Q: What is the target, and where is its site?

A: It is a hemerythrin-like domain-containing protein from Planctomycetales. A 90-residue minibinder is modelled against a patch of its helices. Every structure and binding outcome here is computed, not measured.

Q: The target sequence is: MSDRIDRPVTINAAFLQELKEVNQELWQTLDNVRALCGQPLSMRLHSRSLVDLLARLRDLLAMHFALEEAFGYFHHAKEVEPEMDRSAKQLRAQHSPLYLRASELADRAENFWRERDDAMLTAVLPVGVDQFVRDLLQHEAGENELIYRTLYESIGVAD

The starting binder is: MISEDEFVEAIIDFLEELLENAEDPLVKYYLRVIIYALERRRGFPREILSFYLEEVREDENLSEEGRRFLISIIEQLIELVDRYERRRRR

Predicted structure:
């Protein structure tokens, strides 16, 4: 039996559309979480919704990472050069810890809601969300840089 | 012999049952991403499983128990895929 390790990357319109839709919903969901966390009264009045949004965010993040890992540009980095491959592996290694942090936020929000602990909800969750967002944005910026470098080098245009 | 779509669906159903019973968040993560990938690329189960086998082996954040569990599951599924592919080509 033969394991096919390398093969042409095929990108089709349906894949690109799904990646775009997941990204849009991911960022909208994150924005909705941040809007609630910025208003302590809104957090307390809509705490069930906040819990549901954080669980959705966690799930959207997993889908986003799955699309990147299984279908995306990470496969191209291996073909370009060793430094690009190392960068891709470092970025992929950030996926499970980011998911874990999203999962912890969702679990923490669920627990605060279940225990009716509005004080801890409003004191703790916004800080955790802000820290998560900063790290996620840094991760996404790193991926954007890798995509730009991969595309630029595969075209072979120095200028 | 069941169709390729029915075969992949059976794998997805099995993984979904494992996911429902899993408690370790990173075990849940890997089950979710494998399921999602299989749903979107139903013609490439061997490639998807092989990719995540390596990702699981290398993930420093997994507990040893979670890692052993996932490796065992993925290796068994790869064996099933290989067996199915052999029978289909006869």
């Amino acid at each position: 039996m033969s394991d096919r390790i390398d093969r042409p990357v095929t990108i089709n319109a349906a894949f690109l559309q799904e990646l775009k839709e997941v990204n849009q919903e991911l960022w909208q969901t994150l924005d909705n979480v941040r809007a609630l966390c910025g208003q302590p009264l809104s957090m307390r009045l809509h705490s069930r919704s906040l819990v549901d949004l954080l669980a959705r965010l966690r799930d959207l993040l997993a889908m986003h990472f799955a699309l990147e890992e299984a279908f995306g540009y990470f496969h191209h980095a291996k073909e370009v050069e060793p430094e690009m491959d190392r960068s891709a592996k470092q970025l992929r290694a950030q996926h499970s810890p980011l998911y874990l942090r999203a999962s912890e936020l969702a679990d923490r929000a669920e627990n605060f809601w279940r225990e009716r602990d509005d004080a801890m909800l409003t004191a703790v969750l916004p800080v955790g969300v802000d820290q998560f967002v900063r790290d996620l944005l840094q991760h996404e910026a790193g991926e954007n840089e890798l995509i730009y470098r991969t595309l630029y080098e595969s075209i072979g245009v120095a200028d | 012999m069941i169709s390729e779509d029915e075969f992949v669906e059976a794998i997805i159903d099995f993984l979904e049952e494992l996911l429902e019973n899993a408690e370790d968040p990173l075990v849940k993560y890997y089950l979710r991403v494998i399921i999602y990938a299989l749903e979107r690329r139903r013609g490439f189960p061997r490639e998807i499983l092989s990719f995540y086998l390596e990702e699981v082996r290398e993930d420093e954040n997994l507990s040893e128990e979670g890692r052993r569990f996932l490796i065992s599951i993925i290796e068994q599924l790869i064996e099933l895929v290989d067996r199915y592919e052999r029978r289909r080509r006869r």

Substitutions are in the binder, and each design is compared with its parent, the best so far. First is L26N/R46K/E47Y. L26 rests on target S96 and L100; the others have no steady contact. Would this be a step backward?

A: Yes, predicted binding worsens greatly, and no reliable pose emerges. Polar asparagine may suit the greasy L100 poorly, but the substitutions cannot be separated.

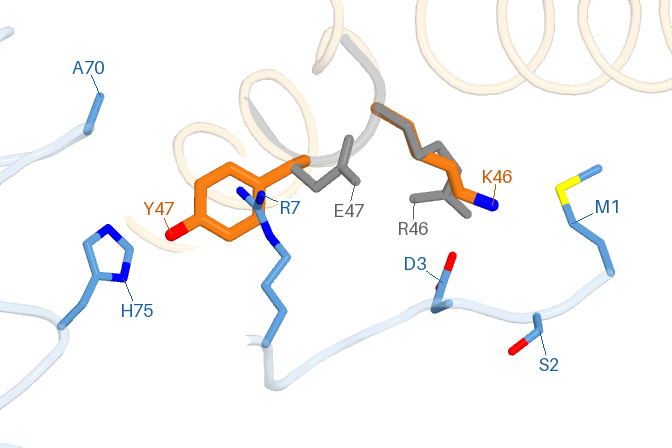
E47Y and R46K overlaid on the parent's pose near target R7, A70 and H75, with old side chains gray, new ones orange and target residues blue. In every panel, a dashed line is a polar contact in that particular model; a bond that most other predictions lack is treated as absent in the text.

Q: R40 lies against target F71 and forms a salt bridge with E18. Does R40G favour binding or disfavour it?

A: It strongly disfavours predicted binding, leaving the placement uncertain. Glycine offers nothing to cover F71 and may loosen the binder's second helix.

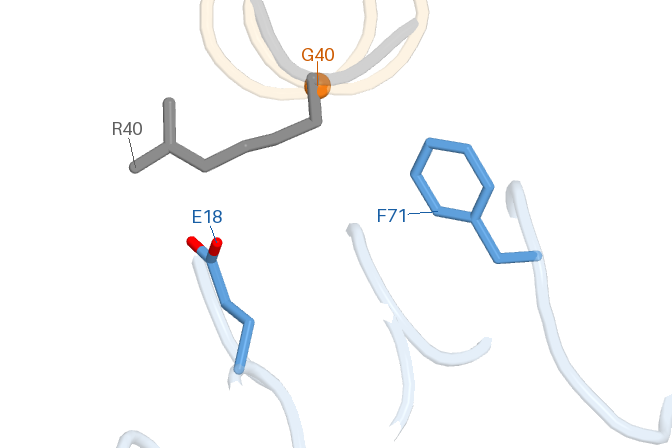
R40G overlaid on the parent's pose beside target E18 and F71.

Q: A37 grazes target A70 and F71, D59 hydrogen-bonds to target S96, and N61 brushes S96 and P97. Is A37I/D59V/N61Y a poorer binder than the parent?

A: Yes, far poorer in the prediction. I37 meets target A66, A70 and F71, and Y61 meets P97, but V59 cannot make the hydrogen bond, and binder Y29 leaves S96. Crowding by I37 or the lost bond could be responsible.

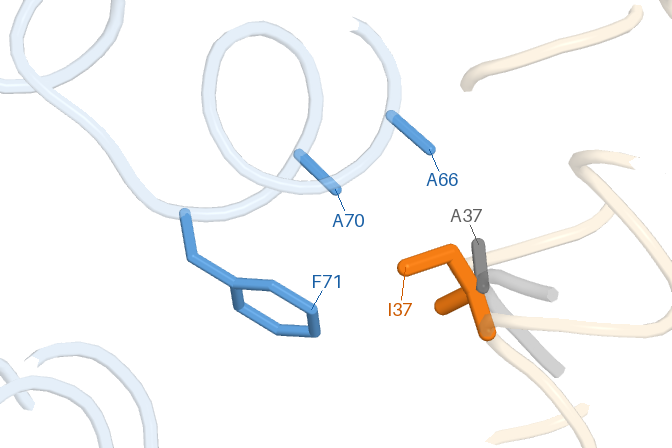
A37I with target A66, A70 and F71.

Q: Before I order N61Y alone, replacing that light touch on target S96 and P97, does it hurt binding?

A: No, it is predicted to help, and this becomes the parent. Tyrosine settles on target P97, probably burying more nonpolar surface. The previous loss therefore seems to involve A37I, D59V or both.

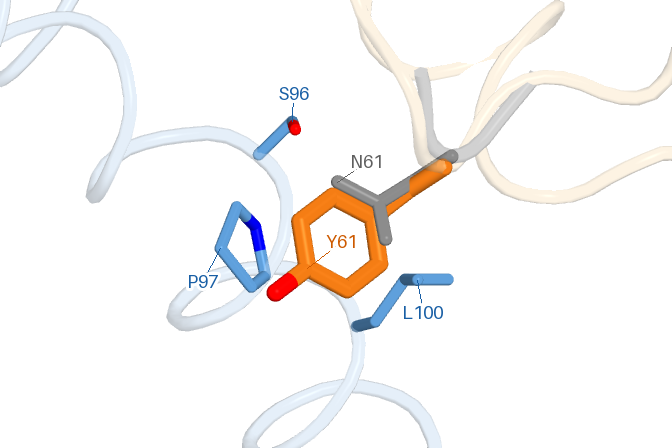
N61Y with target S96, P97 and L100.

Q: Characterise Y61I, which replaces the ring on target P97.

A: Neutral: predicted binding is about the same, so Y61 stays. Isoleucine also covers P97, suggesting that aromaticity is optional.

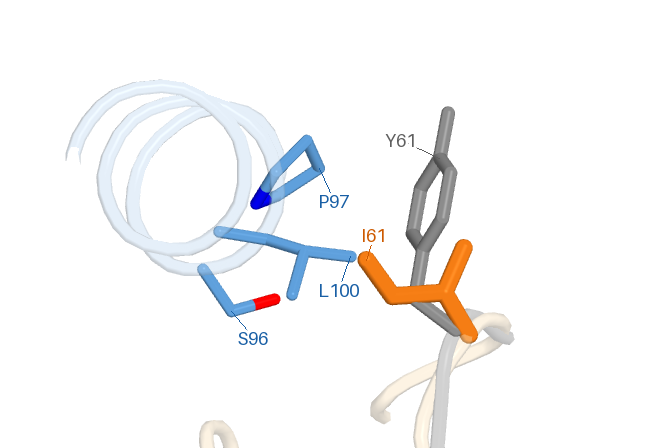
Y61I with target S96, P97 and L100.

Q: R32 sits near the like-charged target R58, V33 contacts target A62 and A66, and Y61 covers P97. Would R32F/V33F/Y61W set the binder back?

A: Yes, by a long way in the model, which finds no dependable pose. The large rings may overcrowd the interface, though none can be singled out.

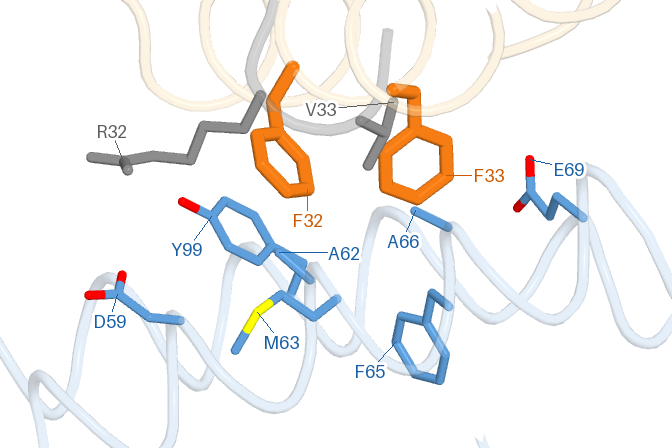
V33F and R32F near target D59, A62, A66 and E69.

Q: Y29 nestles among target A62, F65, S96 and Y99 and hydrogen-bonds to E69. Does Y29F favour binding?

A: It disfavours predicted binding. The ring keeps its neighbours and adds target H95, but the bond to E69 goes, as does binder R41's bond to the target A70 backbone. In this parent, the hydroxyl seems useful as a partner for E69.

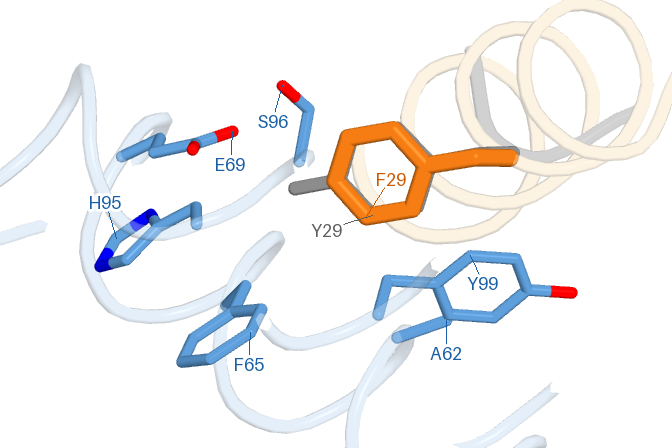
Y29F among target A62, F65, E69, H95, S96 and Y99.

Q: D5 has no steady contact, R32 is near target R58, V33 meets A62 and A66, and R41 touches target F71 and bonds to the A70 backbone. Is D5Y/R32T/V33K/R41N a poorer binder?

A: No, it is a better predicted binder and the new parent. The pose shifts: K33 lies on target A66 and forms a salt bridge with E69, N41 meets F74, and Y5 and T32 make no steady contact. Binder Y29 loses its bond to E69, and R40 leaves F71. The new charge pair and relief from R58 may both help.

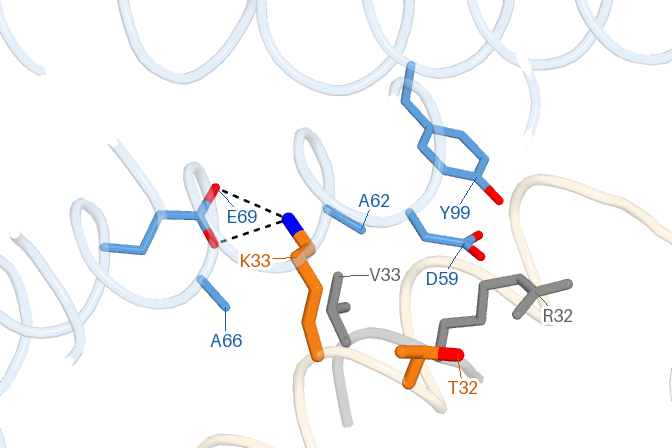
V33K and R32T near target D59, A62, A66 and E69.

Q: K33 pairs with target E69, E58 grazes K89, Y61 covers P97, and E85 pairs with target R4. Before I order K33M/E58D/Y61R/E85A, does it hurt?

A: Yes, predicted binding suffers badly, with no trustworthy pose. Removing the charges behind those salt bridges is a plausible cause.

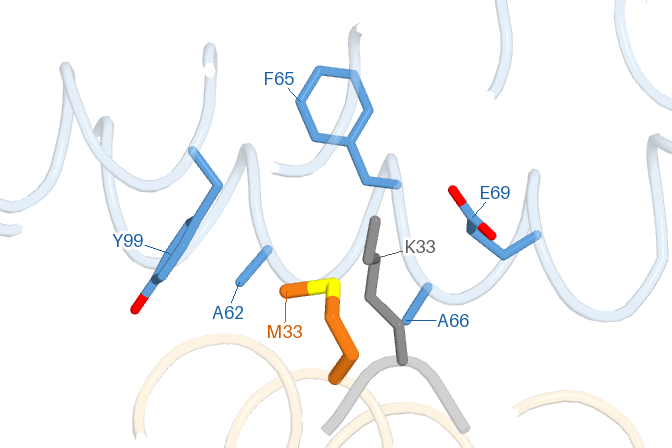
K33M near target A62, A66 and E69.

Q: I34 has no steady target contact. What is the effect of I34T?

A: Predicted binding is essentially unaltered, and the parent stays. Threonine makes no steady contact either.

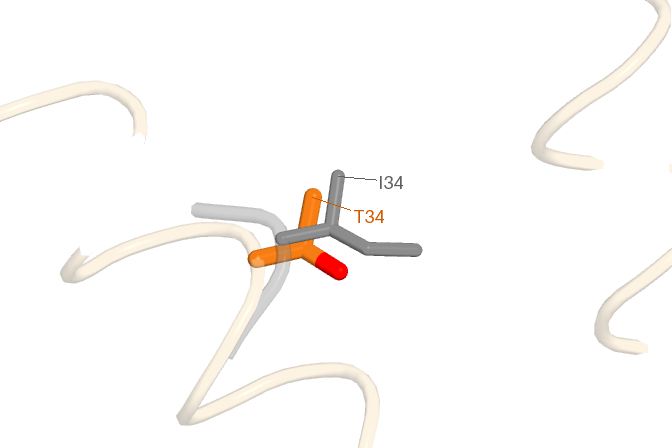
I34T, with no target residue close enough to draw.

Q: F51 lies against target E69, Y73 and R92, while A37 and R89 lack steady contacts. Would A37V/F51H/R89Y be a step backward?

A: No, the prediction is more like standing still, so the parent remains. V37 skims target A66, Y89 stays clear, H51 only grazes E69, and binder Y52 loses its hydrogen bond to E69. The contacts don't explain why these losses cost so little.

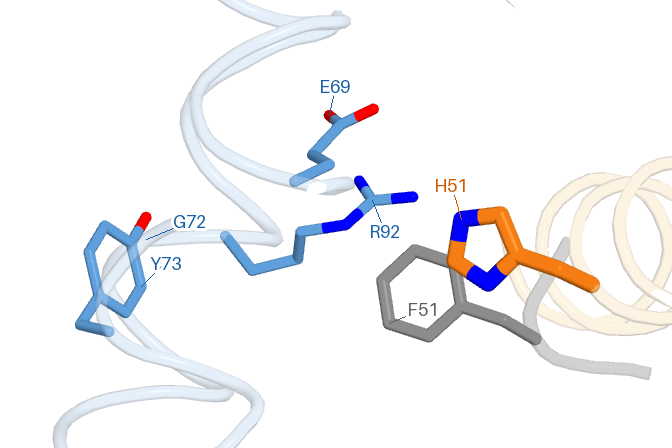
F51H near target E69, Y73 and R92.

Q: Y29 sits among target A62, F65, S96 and Y99, and Y61 on P97; F14 and R88 make no steady contact. Which way does F14Y/Y29F/Y61N/R88A move binding?

A: Neither way, the model suggests, and it is not kept. In a shifted pose, F29 adds target H95, N61 touches P97 and bonds to S96, and binder R40 and N41 reach F71. Y29F may cost less now that its hydroxyl no longer bonds to E69, and the new contacts may offset losing Y61.

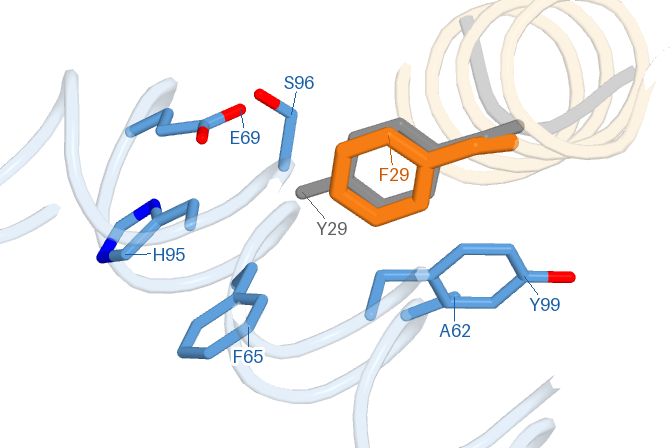
Y29F beside target F65, E69, H95 and Y99.

Q: Y30 brushes target S96, E58 grazes K89, and D59 bonds to S96. Is Y30Q/E58Q/D59N poorer than the parent?

A: Yes, a much poorer predicted binder. Q58 leaves target K89, yet Q30 still brushes S96 and N59 keeps the bond. The lost negative charges might matter, but the contacts hardly explain so large a drop.

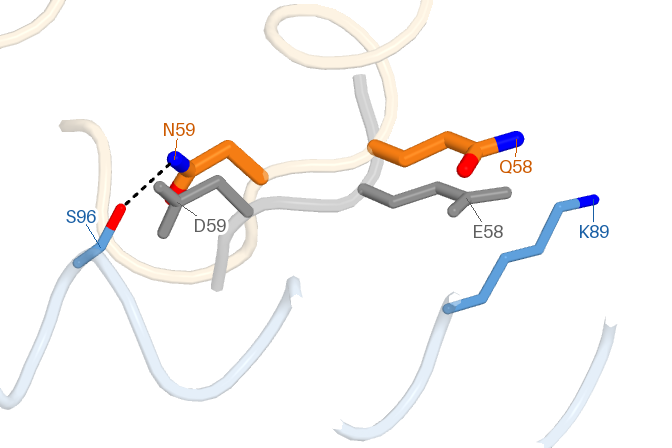
D59N and E58Q near target K89 and S96.

Q: L26 rests on target S96 and L100, F44 on target P8 and V9, and R88 has no steady partner. Before I order L26F/F44L/R88Y, does it hurt?

A: Yes, predicted binding suffers greatly. F26 adds target Y99, but the pose moves: L44 loses contact, binder P25 leaves L100, and binder E55 loses its salt bridge to R92. The bulkier F26 may displace the helix, though F44L could matter too.

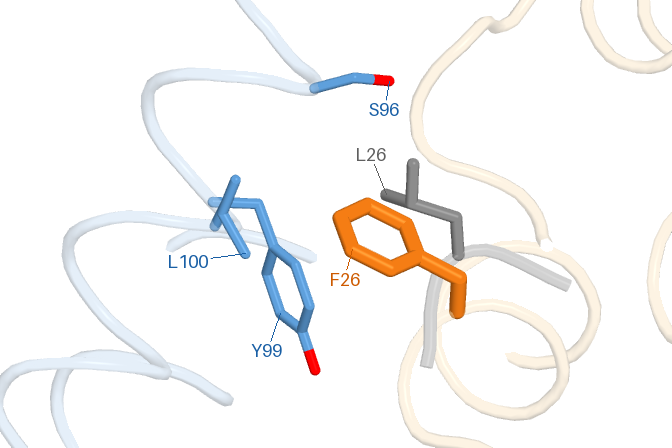
L26F with target S96, Y99 and L100.

Q: K33 pairs with target E69, E85 with R4, and Y36 bonds to target E18 while touching M63 and L67. Characterise K33L/Y36R/E85F.

A: Very unfavourable in the prediction. The pose shifts, L33 and R36 meet only target A66, and F85 has no steady contact. Losing the salt bridges and the cover over M63 and L67 probably contributes.

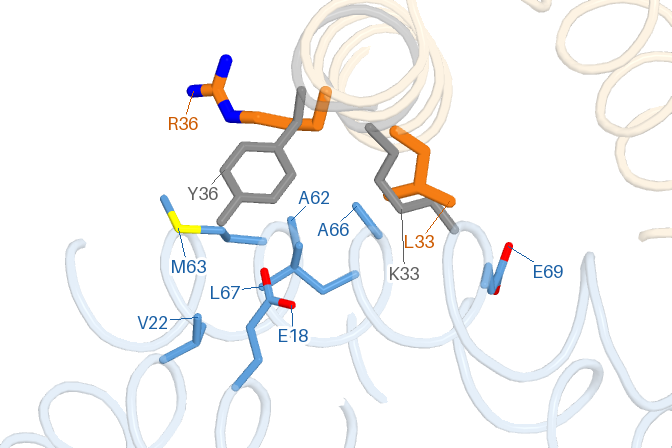
Y36R and K33L near target E18, M63, A66, L67 and E69.

Q: Y29 sits by target A62, F65, S96 and Y99, Y36 contacts E18, M63 and L67, and R40 pairs with E18. Would Y29F/Y36V/R40V be a step backward?

A: No, a predicted step forward, and it becomes the parent. The pose shifts, with F29 adding target H95, V36 on M63, A66 and L67, and V40 on A70 and F71. Binder N41 bonds to the A70 backbone, and E55 moves away from the like-charged E69. Compact nonpolar packing seems to outweigh the bonds to E18, so R40G probably failed for reasons beyond charge.

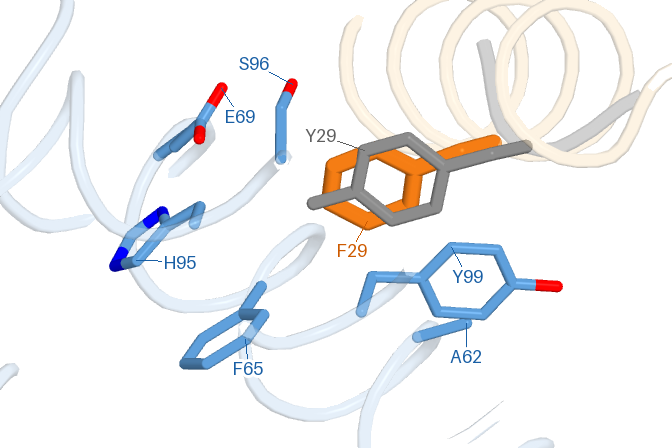
Y29F among target A62, F65, H95, S96 and Y99.

Q: L26 rests on target S96 and L100, K33 pairs with E69, and F51 lies on R92. Does L26F/K33S/F51A favour binding?

A: It heavily disfavours predicted binding, and no convincing pose forms. Serine cannot supply the salt bridge and alanine offers little packing, but the blame cannot be divided.

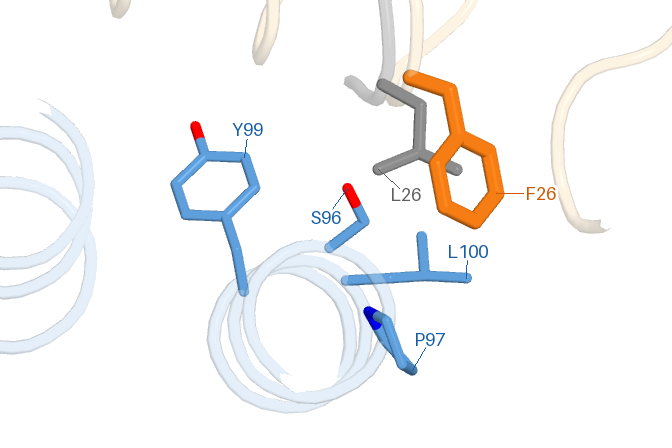
L26F near target S96, P97, Y99 and L100.

Q: Which design is best overall?

A: The one carrying D5Y/Y29F/R32T/V33K/Y36V/R40V/R41N/N61Y, with a confidently modelled interface and far better predicted binding than the start.

Its sequence is: MISEYEFVEAIIDFLEELLENAEDPLVKFYLTKIIVALEVNRGFPREILSFYLEEVREDEYLSEEGRRFLISIIEQLIELVDRYERRRRR

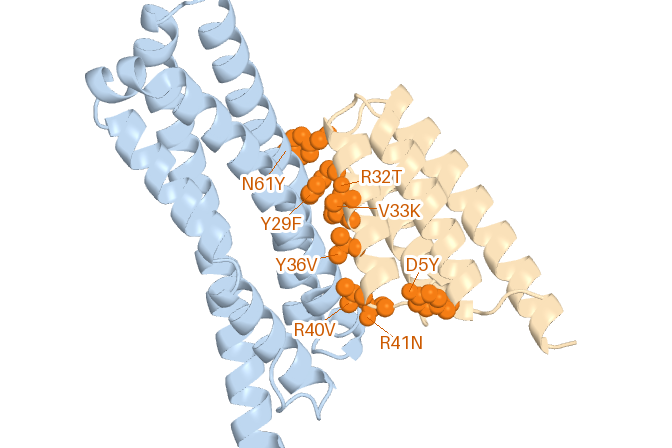
The final complex, with the target pale blue, the binder pale orange and side chains that differ from the start as orange spheres.

Q: What does this target want from a binder?

A: The predictions favour a nonpolar stripe along the binder's second helix: P25 and L26 on target L100, F29 among A62, F65, H95 and Y99, V36 on M63, A66 and L67, and V40 on A70 and F71. Binder position 61 does well with tyrosine or isoleucine over target P97.

Around that stripe they favour polar partners: binder K33 and Y52 for target E69, E55 for R92, E58 for K89, D59 for S96, and N41 for the A70 backbone.

They argue against glycine at binder position 40, and against dropping Y29's hydroxyl while it bonds to target E69. Replacing L26, K33 or D59 also looks risky, although those losses always came alongside other substitutions.